# Editing a nanobody against a Bacteroidota DNA-binding protein

The target was a DNA-binding protein from Bacteroidota, possibly a single domain of it: MKPFTFDQIPKLMGKLLDKMDHIESLLKSIGPRQKTEDQLFSVNEAAQFLNLSVATLYSKVSRNEIPVFKKGKRLYFSKSELTAWIESGKMLTNEELVKRQL

The starting binder was this nanobody, numbered sequentially along its chain: QVQLQESGGGLVQAGGSLRLSCAASGSNVEDHQITWYRQAPGKQREWVATMIDEDDLLYASSVEGRFTLSRDNAKNTVYLQMNSLKPEDTAVYYCNLMDDYGQYWGQGTQVTVSS

A model of the two together, with the target as the first chain:
């Protein structure tokens, strides 16, 4: 560890402030997840949310095509996971393809 | 290992009845959702009915009022009673069990409804 002099303190403080600004920027970019607003849907609610019939929803479950989890004897669907599932089928614009690669 | 065996299919005239059985081993039918699917030649597999529990039954609109789910826990078997059968009900019927690790399928049983 290299000792530092009193004359170096202003520069070291500047570096610390820069690092703190960078950390703050990273924390802001993380953003809060909608964990507190996530909802669990029953089969009927998930079908309604997706604008699908219950029959279509079960057919997708049978093919492992849709995010679902089982608790006890019942199936549940996370609203956030269903939304992400819809977005994974999105036809991307050229602009969006450029953003995704960055 | 979970295994499912469907039985009770056959040839029946329109308006007739059949009872399909789904016998399970390696897992208890009372602990999981049991679902019937069917697949006609050249069509996608379609959902028919699901037993979540004895008092929580779901039916496709095309079969509601005509098909009835039941189960016998002692025989570890789920039944699909099919009444007022139509030619459109002709398909291979598959039983499905979903546990915490995945889905399990039987080999299917053929149902043929003649006009």
């Amino acid at each position: 560890m290299k000792p530092f002099t009193f004359d170096q303190i202003p520069k070291l403080m500047g570096k610390l402030l820069d690092k703190m600004d960078h950390i703050e920027s990273l924390l802001k970019s993380i953003g809060p997840r909608q964990k507190t607003e996530d909802q669990l849907f029953s089969v009927n609610e998930a079908a309604q949310f997706l604008n699908l019939s219950v029959a279509t929803l079960y057919s997708k479950v049978s093919r492992n095509e849709i995010p679902v989890f089982k608790k006890g004897k019942r199936l549940y669907f996370s609203k956030s996971e269903l939304t992400a599932w819809i977005e994974s089928g999105k036809m991307l614009t050229n602009e969006e393809l450029v953003k995704r690669q960055l | 290992q979970v295994q499912l065996q469907e039985s009770g299919g056959g040839l029946v005239q329109a308006g007739g009845s059949l009872r399909l059985s789904c016998a399970a081993s390696g897992s208890n039918v009372e602990d999981h959702q049991i679902t019937w699917y069917r697949q006609a030649p050249g069509k996608q597999r379609e959902w028919v009915a699901t037993m979540i529990d004895e008092d929580d039954l779901l039916y496709a609109s095309s079969v509601e009022g005509r098909f009835t789910l039941s189960r016998d826990n002692a025989k570890n078997t789920v039944y699909l009673q099919m009444n007022s059968l139509k030619p459109e009900d002709t398909a291979v019927y598959y039983c499905n069990l979903m546990d915490d690790y995945g889905q399990y399928w039987g080999q299917g049983t053929q149902v043929t409804v003649s006009s």

Every structure here was computed, and every effect on binding was a prediction drawn from the modelled interface, not a measurement.

## 1. D56V

When D56V was introduced into the starting design, our first baseline, predicted binding declined. The binder's D56, in CDR2, had formed a salt bridge with target R74. Valine offered no charge to pair with that arginine, which may explain the decline, although the variant could not be placed reliably on the target. The baseline stood.

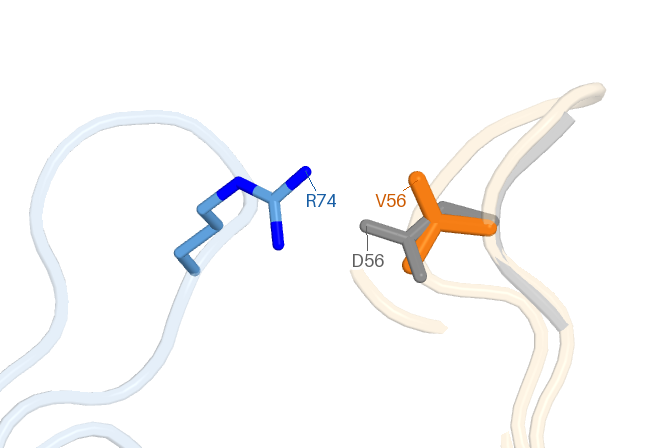
D56V overlaid on the earlier pose near R74, with the old side chain in gray, the new one in orange and target residues in blue. In every panel, a dashed line is a polar contact in that particular model; the text follows the consensus of the predictions, so the two can differ.

## 2. D100K

As for D100K, in CDR3, the binder ended up with about the same predicted binding. You might have expected a penalty, since D100 had made a salt bridge with target K70 and the edit reversed its charge. The variant's pose was too uncertain to show how the lysine was accommodated, and the edit was not kept.

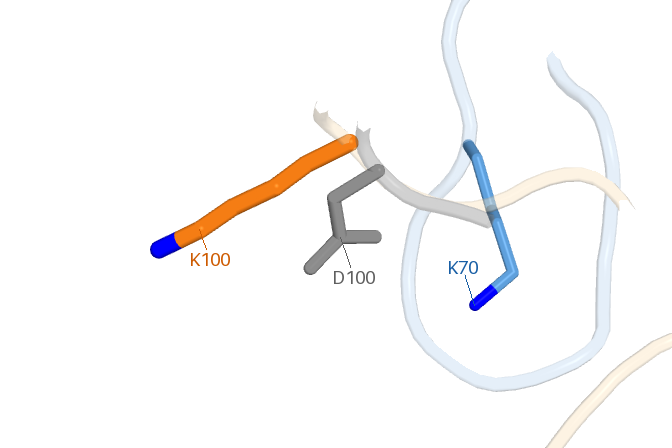
D100K with target K70.

## 3. M98F

From what the model said, M98F likely enhanced binding. Methionine at this CDR3 position had rested against target L75. Phenylalanine kept that contact and also reached V61, V68 and K70, while the binder's Q103 settled against target V61. The broad, rigid ring probably covered this largely hydrophobic patch more fully. This variant became the baseline.

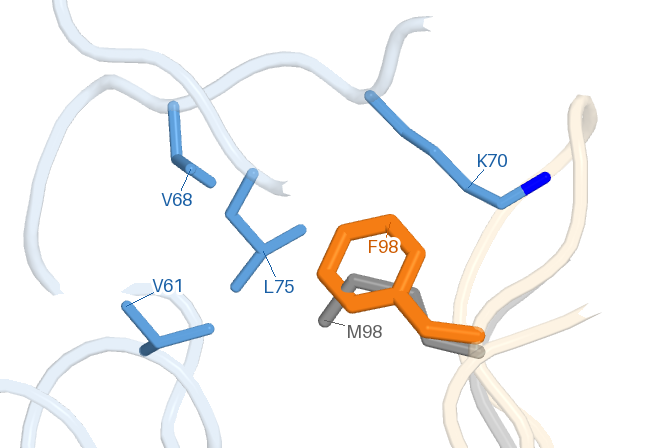
M98F among target V61, V68, K70 and L75.

## 4. F98T

When F98T went into that new baseline, predicted binding fell sharply, and no dependable pose emerged. Threonine is short and partly polar, so it presumably could not span target V61, V68, K70 and L75 as the ring had. F98 stayed.

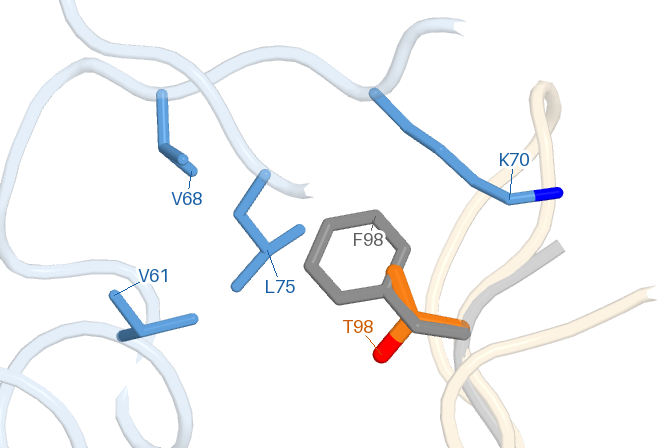
F98T with target V61, V68, K70 and L75.

## 5. Q33Y

As for Q33Y, the binder was predicted to bind far worse. Q33, in CDR1, had hydrogen-bonded to the backbone of target K73. Tyrosine can form hydrogen bonds too, but its stiff ring may have been too bulky for a spot so near the target's main chain. With the pose unresolved, that remained a guess. The edit was dropped.

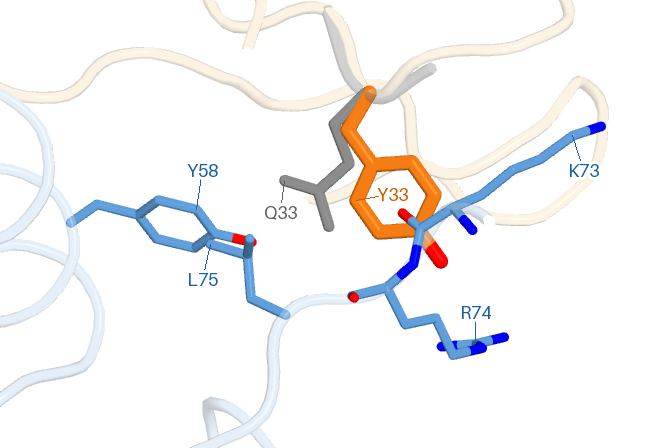
Q33Y overlaid on the earlier pose, near target Y58, K73, R74 and L75.

## 6. Y101R

By the model's account, Y101R likely strengthened binding. Yet neither the tyrosine nor the arginine at this CDR3 position held a consistent contact with the target, so the contacts did not explain the gain. The edit was carried into the baseline.

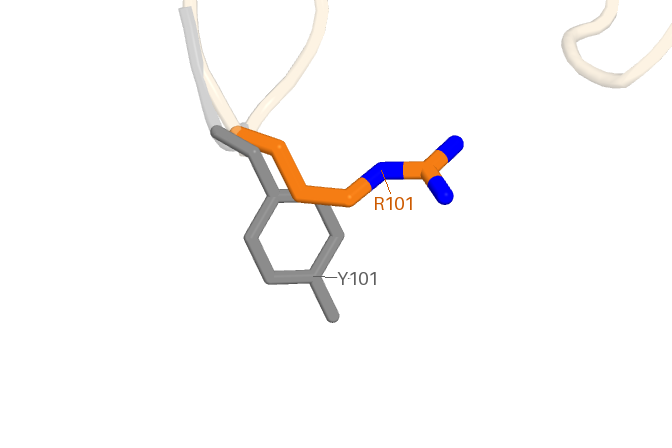
Y101R, with no target residue close enough to be drawn.

## 7. D31A

When D31A was introduced, predicted binding held steady. The aspartate in CDR1 had only grazed target K70, G72 and K73, and alanine did the same. Even with those lysines nearby, the negative charge seemed to contribute little. The baseline kept D31.

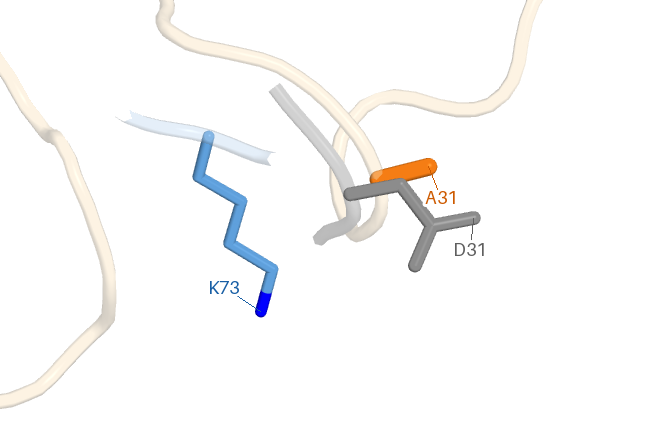
D31A beside target K73.

## 8. D53K

As for D53K, the binder came out much weaker in the prediction, with no trustworthy pose. D53, in CDR2, had lain against target K73 and formed a salt bridge with it. Lysine removed that pairing and brought a positive charge toward a positive part of the target, a plausible reason for the loss. D53 was retained.

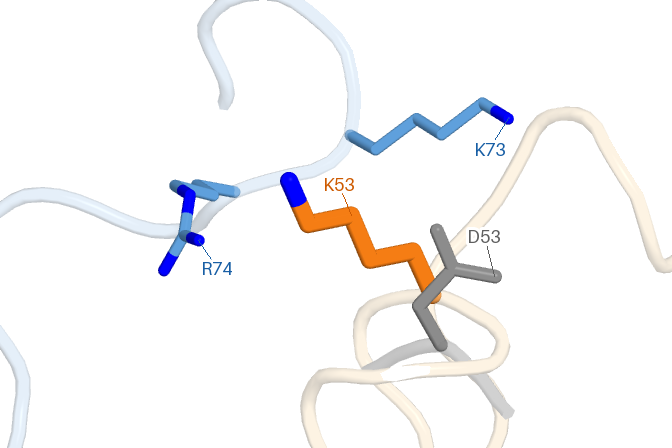
D53K near target K73 and R74.

## 9. D100S

The model suggested that D100S diminished binding. The salt bridge from this CDR3 position to target K70 gave way to a glancing contact, and the binder's H32 no longer rested against K70. Remember, though, that lysine here had been tolerated, so losing the negative charge was unlikely to be the whole story. Perhaps the small serine left the region around K70 less well supported. The baseline was unchanged.

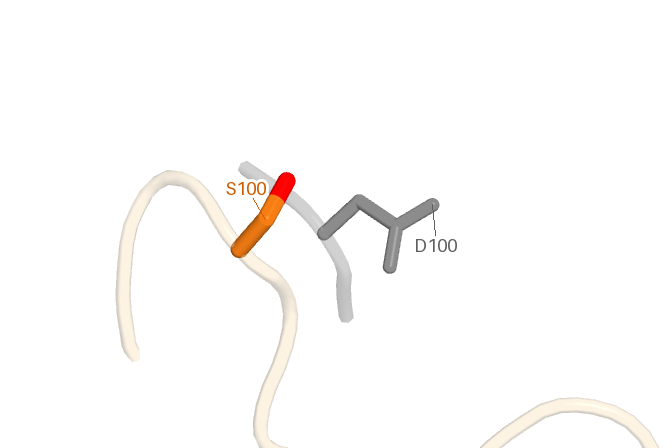
D100S, with the earlier binder overlaid on the new pose and no target residue near enough to draw.

## 10. T50K

When T50K was introduced, predicted binding dropped steeply. T50, in CDR2, had sat against target Y58. A long, charged lysine is hard to bury where a compact threonine has fitted, and crowding may have been the trouble, though the variant gave no reliable pose to check. The edit was set aside.

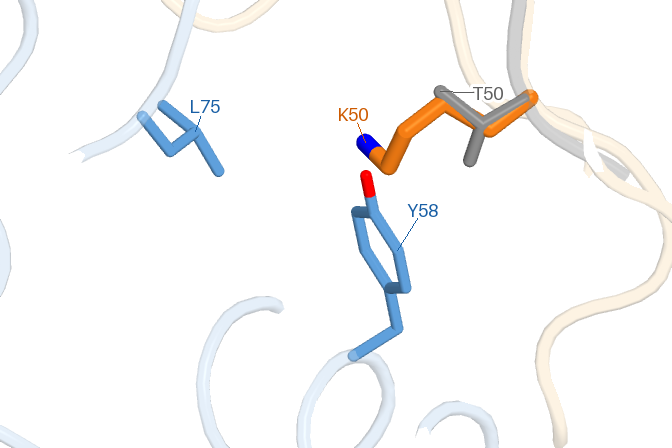
T50K overlaid on the earlier pose, near target Y58 and L75.

## 11. F98R

As for F98R, the binder ended up far worse in predicted binding, and its placement was uncertain. Arginine had the length that threonine lacked. But it put a positive charge where the ring had met target V61, V68 and L75, right beside K70, so size alone was apparently not enough. Phenylalanine remained.

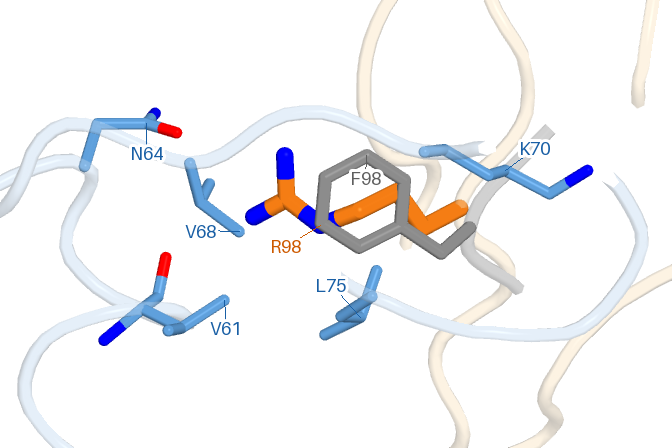
F98R overlaid on the earlier pose, among target V61, N64, V68, K70 and L75.

## 12. D31G

From what the model said, D31G likely weakened binding. Glycine skimmed target K70, G72 and K73 just as aspartate had, but other contacts suffered. The binder's E30 lost its backbone hydrogen bond to target K73, and F98 lost touch with target K70. Since alanine had been tolerated, the likelier cause was glycine's flexibility loosening CDR1. We stayed with the baseline.

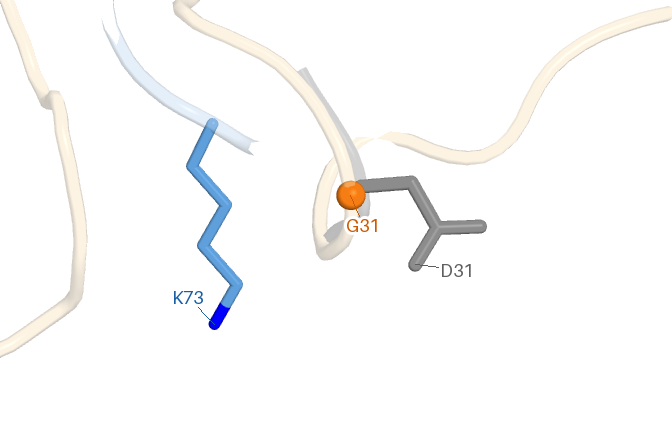
D31G beside target K73.

## 13. D53L

When D53L was introduced, predicted binding declined heavily, and the pose could not be pinned down. Leucine might have leaned against target K73 as aspartate had, but it could not form the salt bridge. With a neutral and a positive replacement both faring so poorly, the acid itself appeared to matter. D53 stayed.

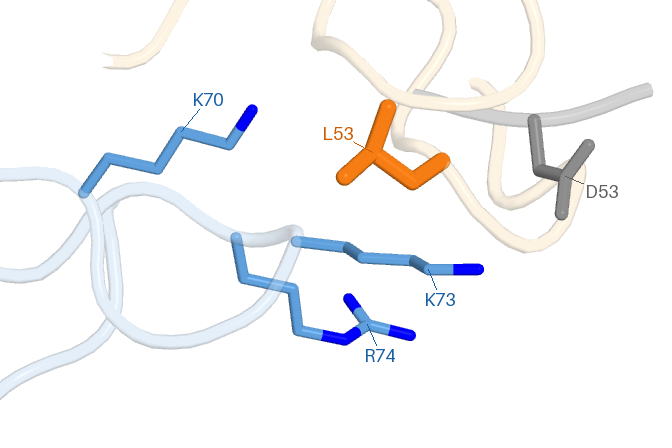
D53L near target K70, K73 and R74.

## 14. L58E

As for L58E, the binder was predicted to bind better. The binder's L58, in CDR2, had made a nonpolar contact with the target's Y58, and glutamate replaced it with a hydrogen bond to that tyrosine. A carboxylate is a good partner for a tyrosine hydroxyl, and the exchange may have outweighed the loss of the hydrogen bond from the binder's Q33 to the target's K73 backbone. This variant became the baseline.

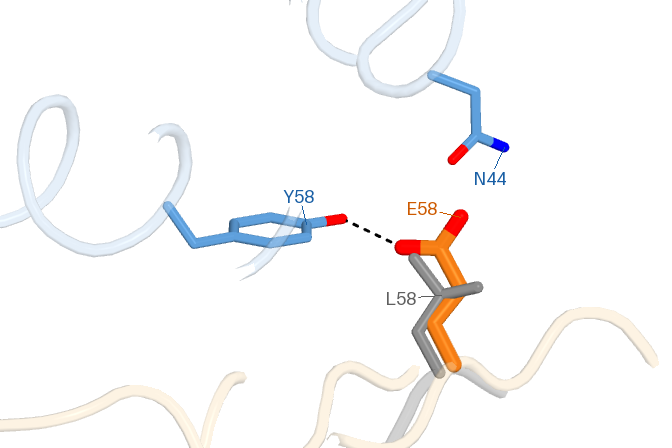
The binder's L58E with target N44 and Y58.

## 15. E30F, D31L, I52V and E58K

According to the model, E30F, D31L, I52V and E58K together likely diminished binding greatly. In CDR1, E30 had made a backbone hydrogen bond to target K73, and D31 had brushed the same turn. In CDR2, I52 had lain against target K73 and R74, and E58 had hydrogen-bonded to target Y58.

No convincing pose remained. Removing acids and adding a lysine could have suited this basic surface poorly, but no single edit could be blamed, and none was kept.

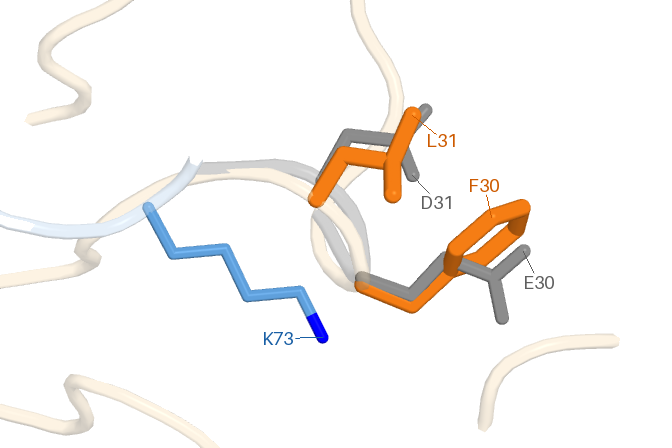
E30F and D31L overlaid on the earlier pose, near target K73.

## 16. D99I

When D99I was introduced, predicted binding improved. Both residues at this CDR3 position made only faint contact with target K70, so look at the rest of the binder. D31 gained a backbone hydrogen bond to target K70. Q33 gained a hydrogen bond to target Y58 and a main-chain one with K73. Meanwhile, D53 stopped lying against target K73, and D100 lost its salt bridge to K70.

Isoleucine favors an extended backbone and may have helped the loops settle differently against the target. The edit joined the baseline.

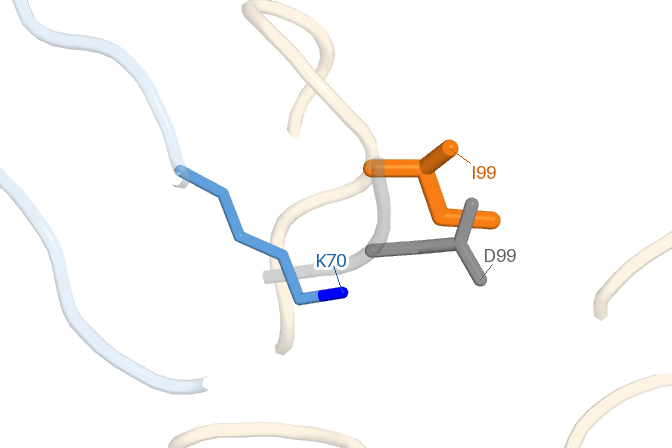
D99I near target K70, with the earlier binder overlaid on the new pose.

## 17. H32N

As for H32N, the binder ended up with much the same predicted binding. Histidine in CDR1 had rested against target K70. Asparagine kept that contact and added a hydrogen bond, perhaps worth little because an exposed lysine can bond to water instead. The baseline kept H32.

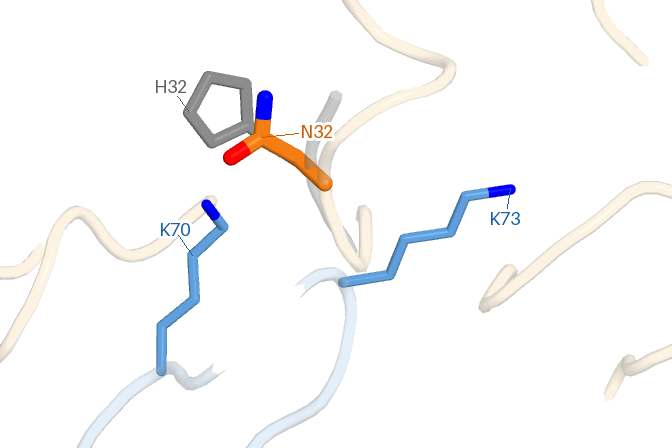
H32N near target K70 and K73.

## 18. F98L

The model indicated that F98L likely weakened binding by a large margin. Leucine still touched target K70 and L75 and picked up F69, but it lost V61 and V68. So hydrophobicity alone did not seem sufficient, and the ring's reach toward those valines probably mattered. F98 was retained.

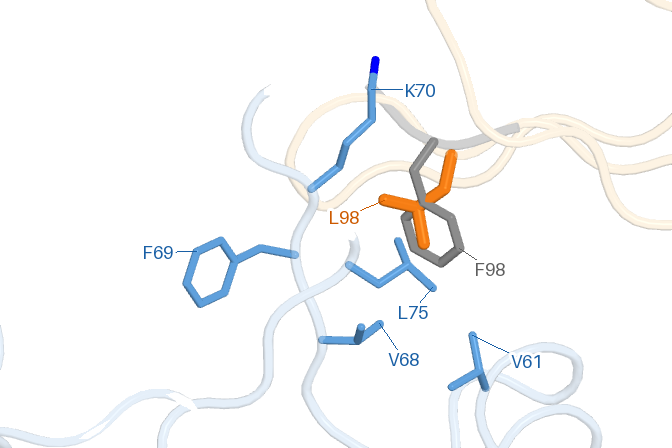
F98L among target V61, V68, F69, K70 and L75.

## 19. H32N, D55E, D56E and D100K

When H32N, D55E, D56E and D100K were introduced together, predicted binding improved. In CDR1, N32 hydrogen-bonded to target K70, where histidine had simply rested. In CDR2, E56 preserved the salt bridge to target R74, while E55 gave up the one D55 had made with target K15. In CDR3, K100 kept the main-chain hydrogen bond with target K70, which needs no particular side chain.

Elsewhere, the binder's T50 gained a hydrogen bond to target Y58, E54 lost a salt bridge to target K11, and F98 lost contact with target K70. H32N and D100K had each looked neutral alone, the latter on an earlier baseline, and the other edits were never isolated, so the credit could not be assigned. All were carried forward.

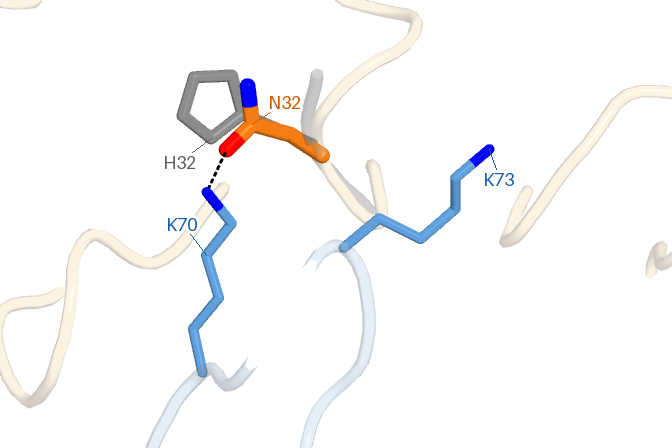
H32N, one of this variant's edits, near target K70 and K73.

## What this target wanted from a binder

That last variant was the best design overall, with a confidently modelled interface and far better predicted binding than the start. It carried H32N, D55E, D56E, L58E, M98F, D99I, D100K and Y101R.

Its sequence was: QVQLQESGGGLVQAGGSLRLSCAASGSNVEDNQITWYRQAPGKQREWVATMIDEEELEYASSVEGRFTLSRDNAKNTVYLQMNSLKPEDTAVYYCNLFIKRGQYWGQGTQVTVSS

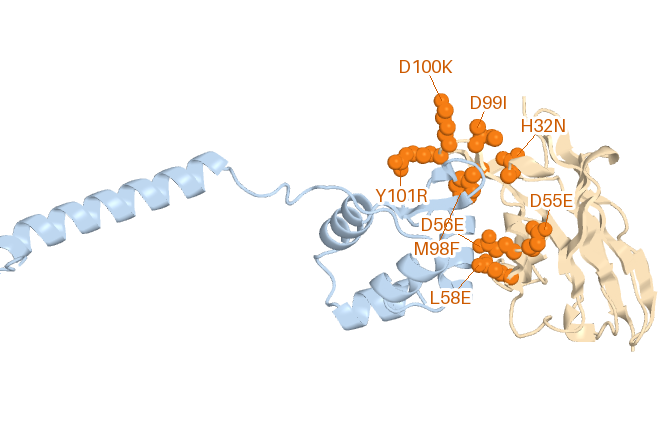
The whole final complex, with the target in pale blue, the binder in pale orange and the side chains that differ from the start as orange spheres.

So what did the predictions favor? First, they favored an aromatic ring at binder position 98, covering target V61, V68 and L75. Methionine did less well, and threonine, arginine and leucine did far worse than phenylalanine.

Second, they favored acids at binder positions 53 and 56, facing target K73 and R74. Around target K70, the final design relied on hydrogen bonds from N32 and the backbones of D31 and K100, and an acid at position 100 was dispensable.

Third, they favored polar partners for the target's Y58, supplied by the binder's Q33, T50 and E58. The framework residues Y37, W47 and W105 lay against the same target helix, though they were never varied. In CDR3, I99 seemed to help indirectly, and R101 ended up against target F69 with a salt bridge to E81, contacts not seen when it was introduced.

Finally, the predictions argued against a bulky ring at binder position 33, lysine at 50, glycine at 31, serine at 100, and giving up the negative charge at 53 or 56.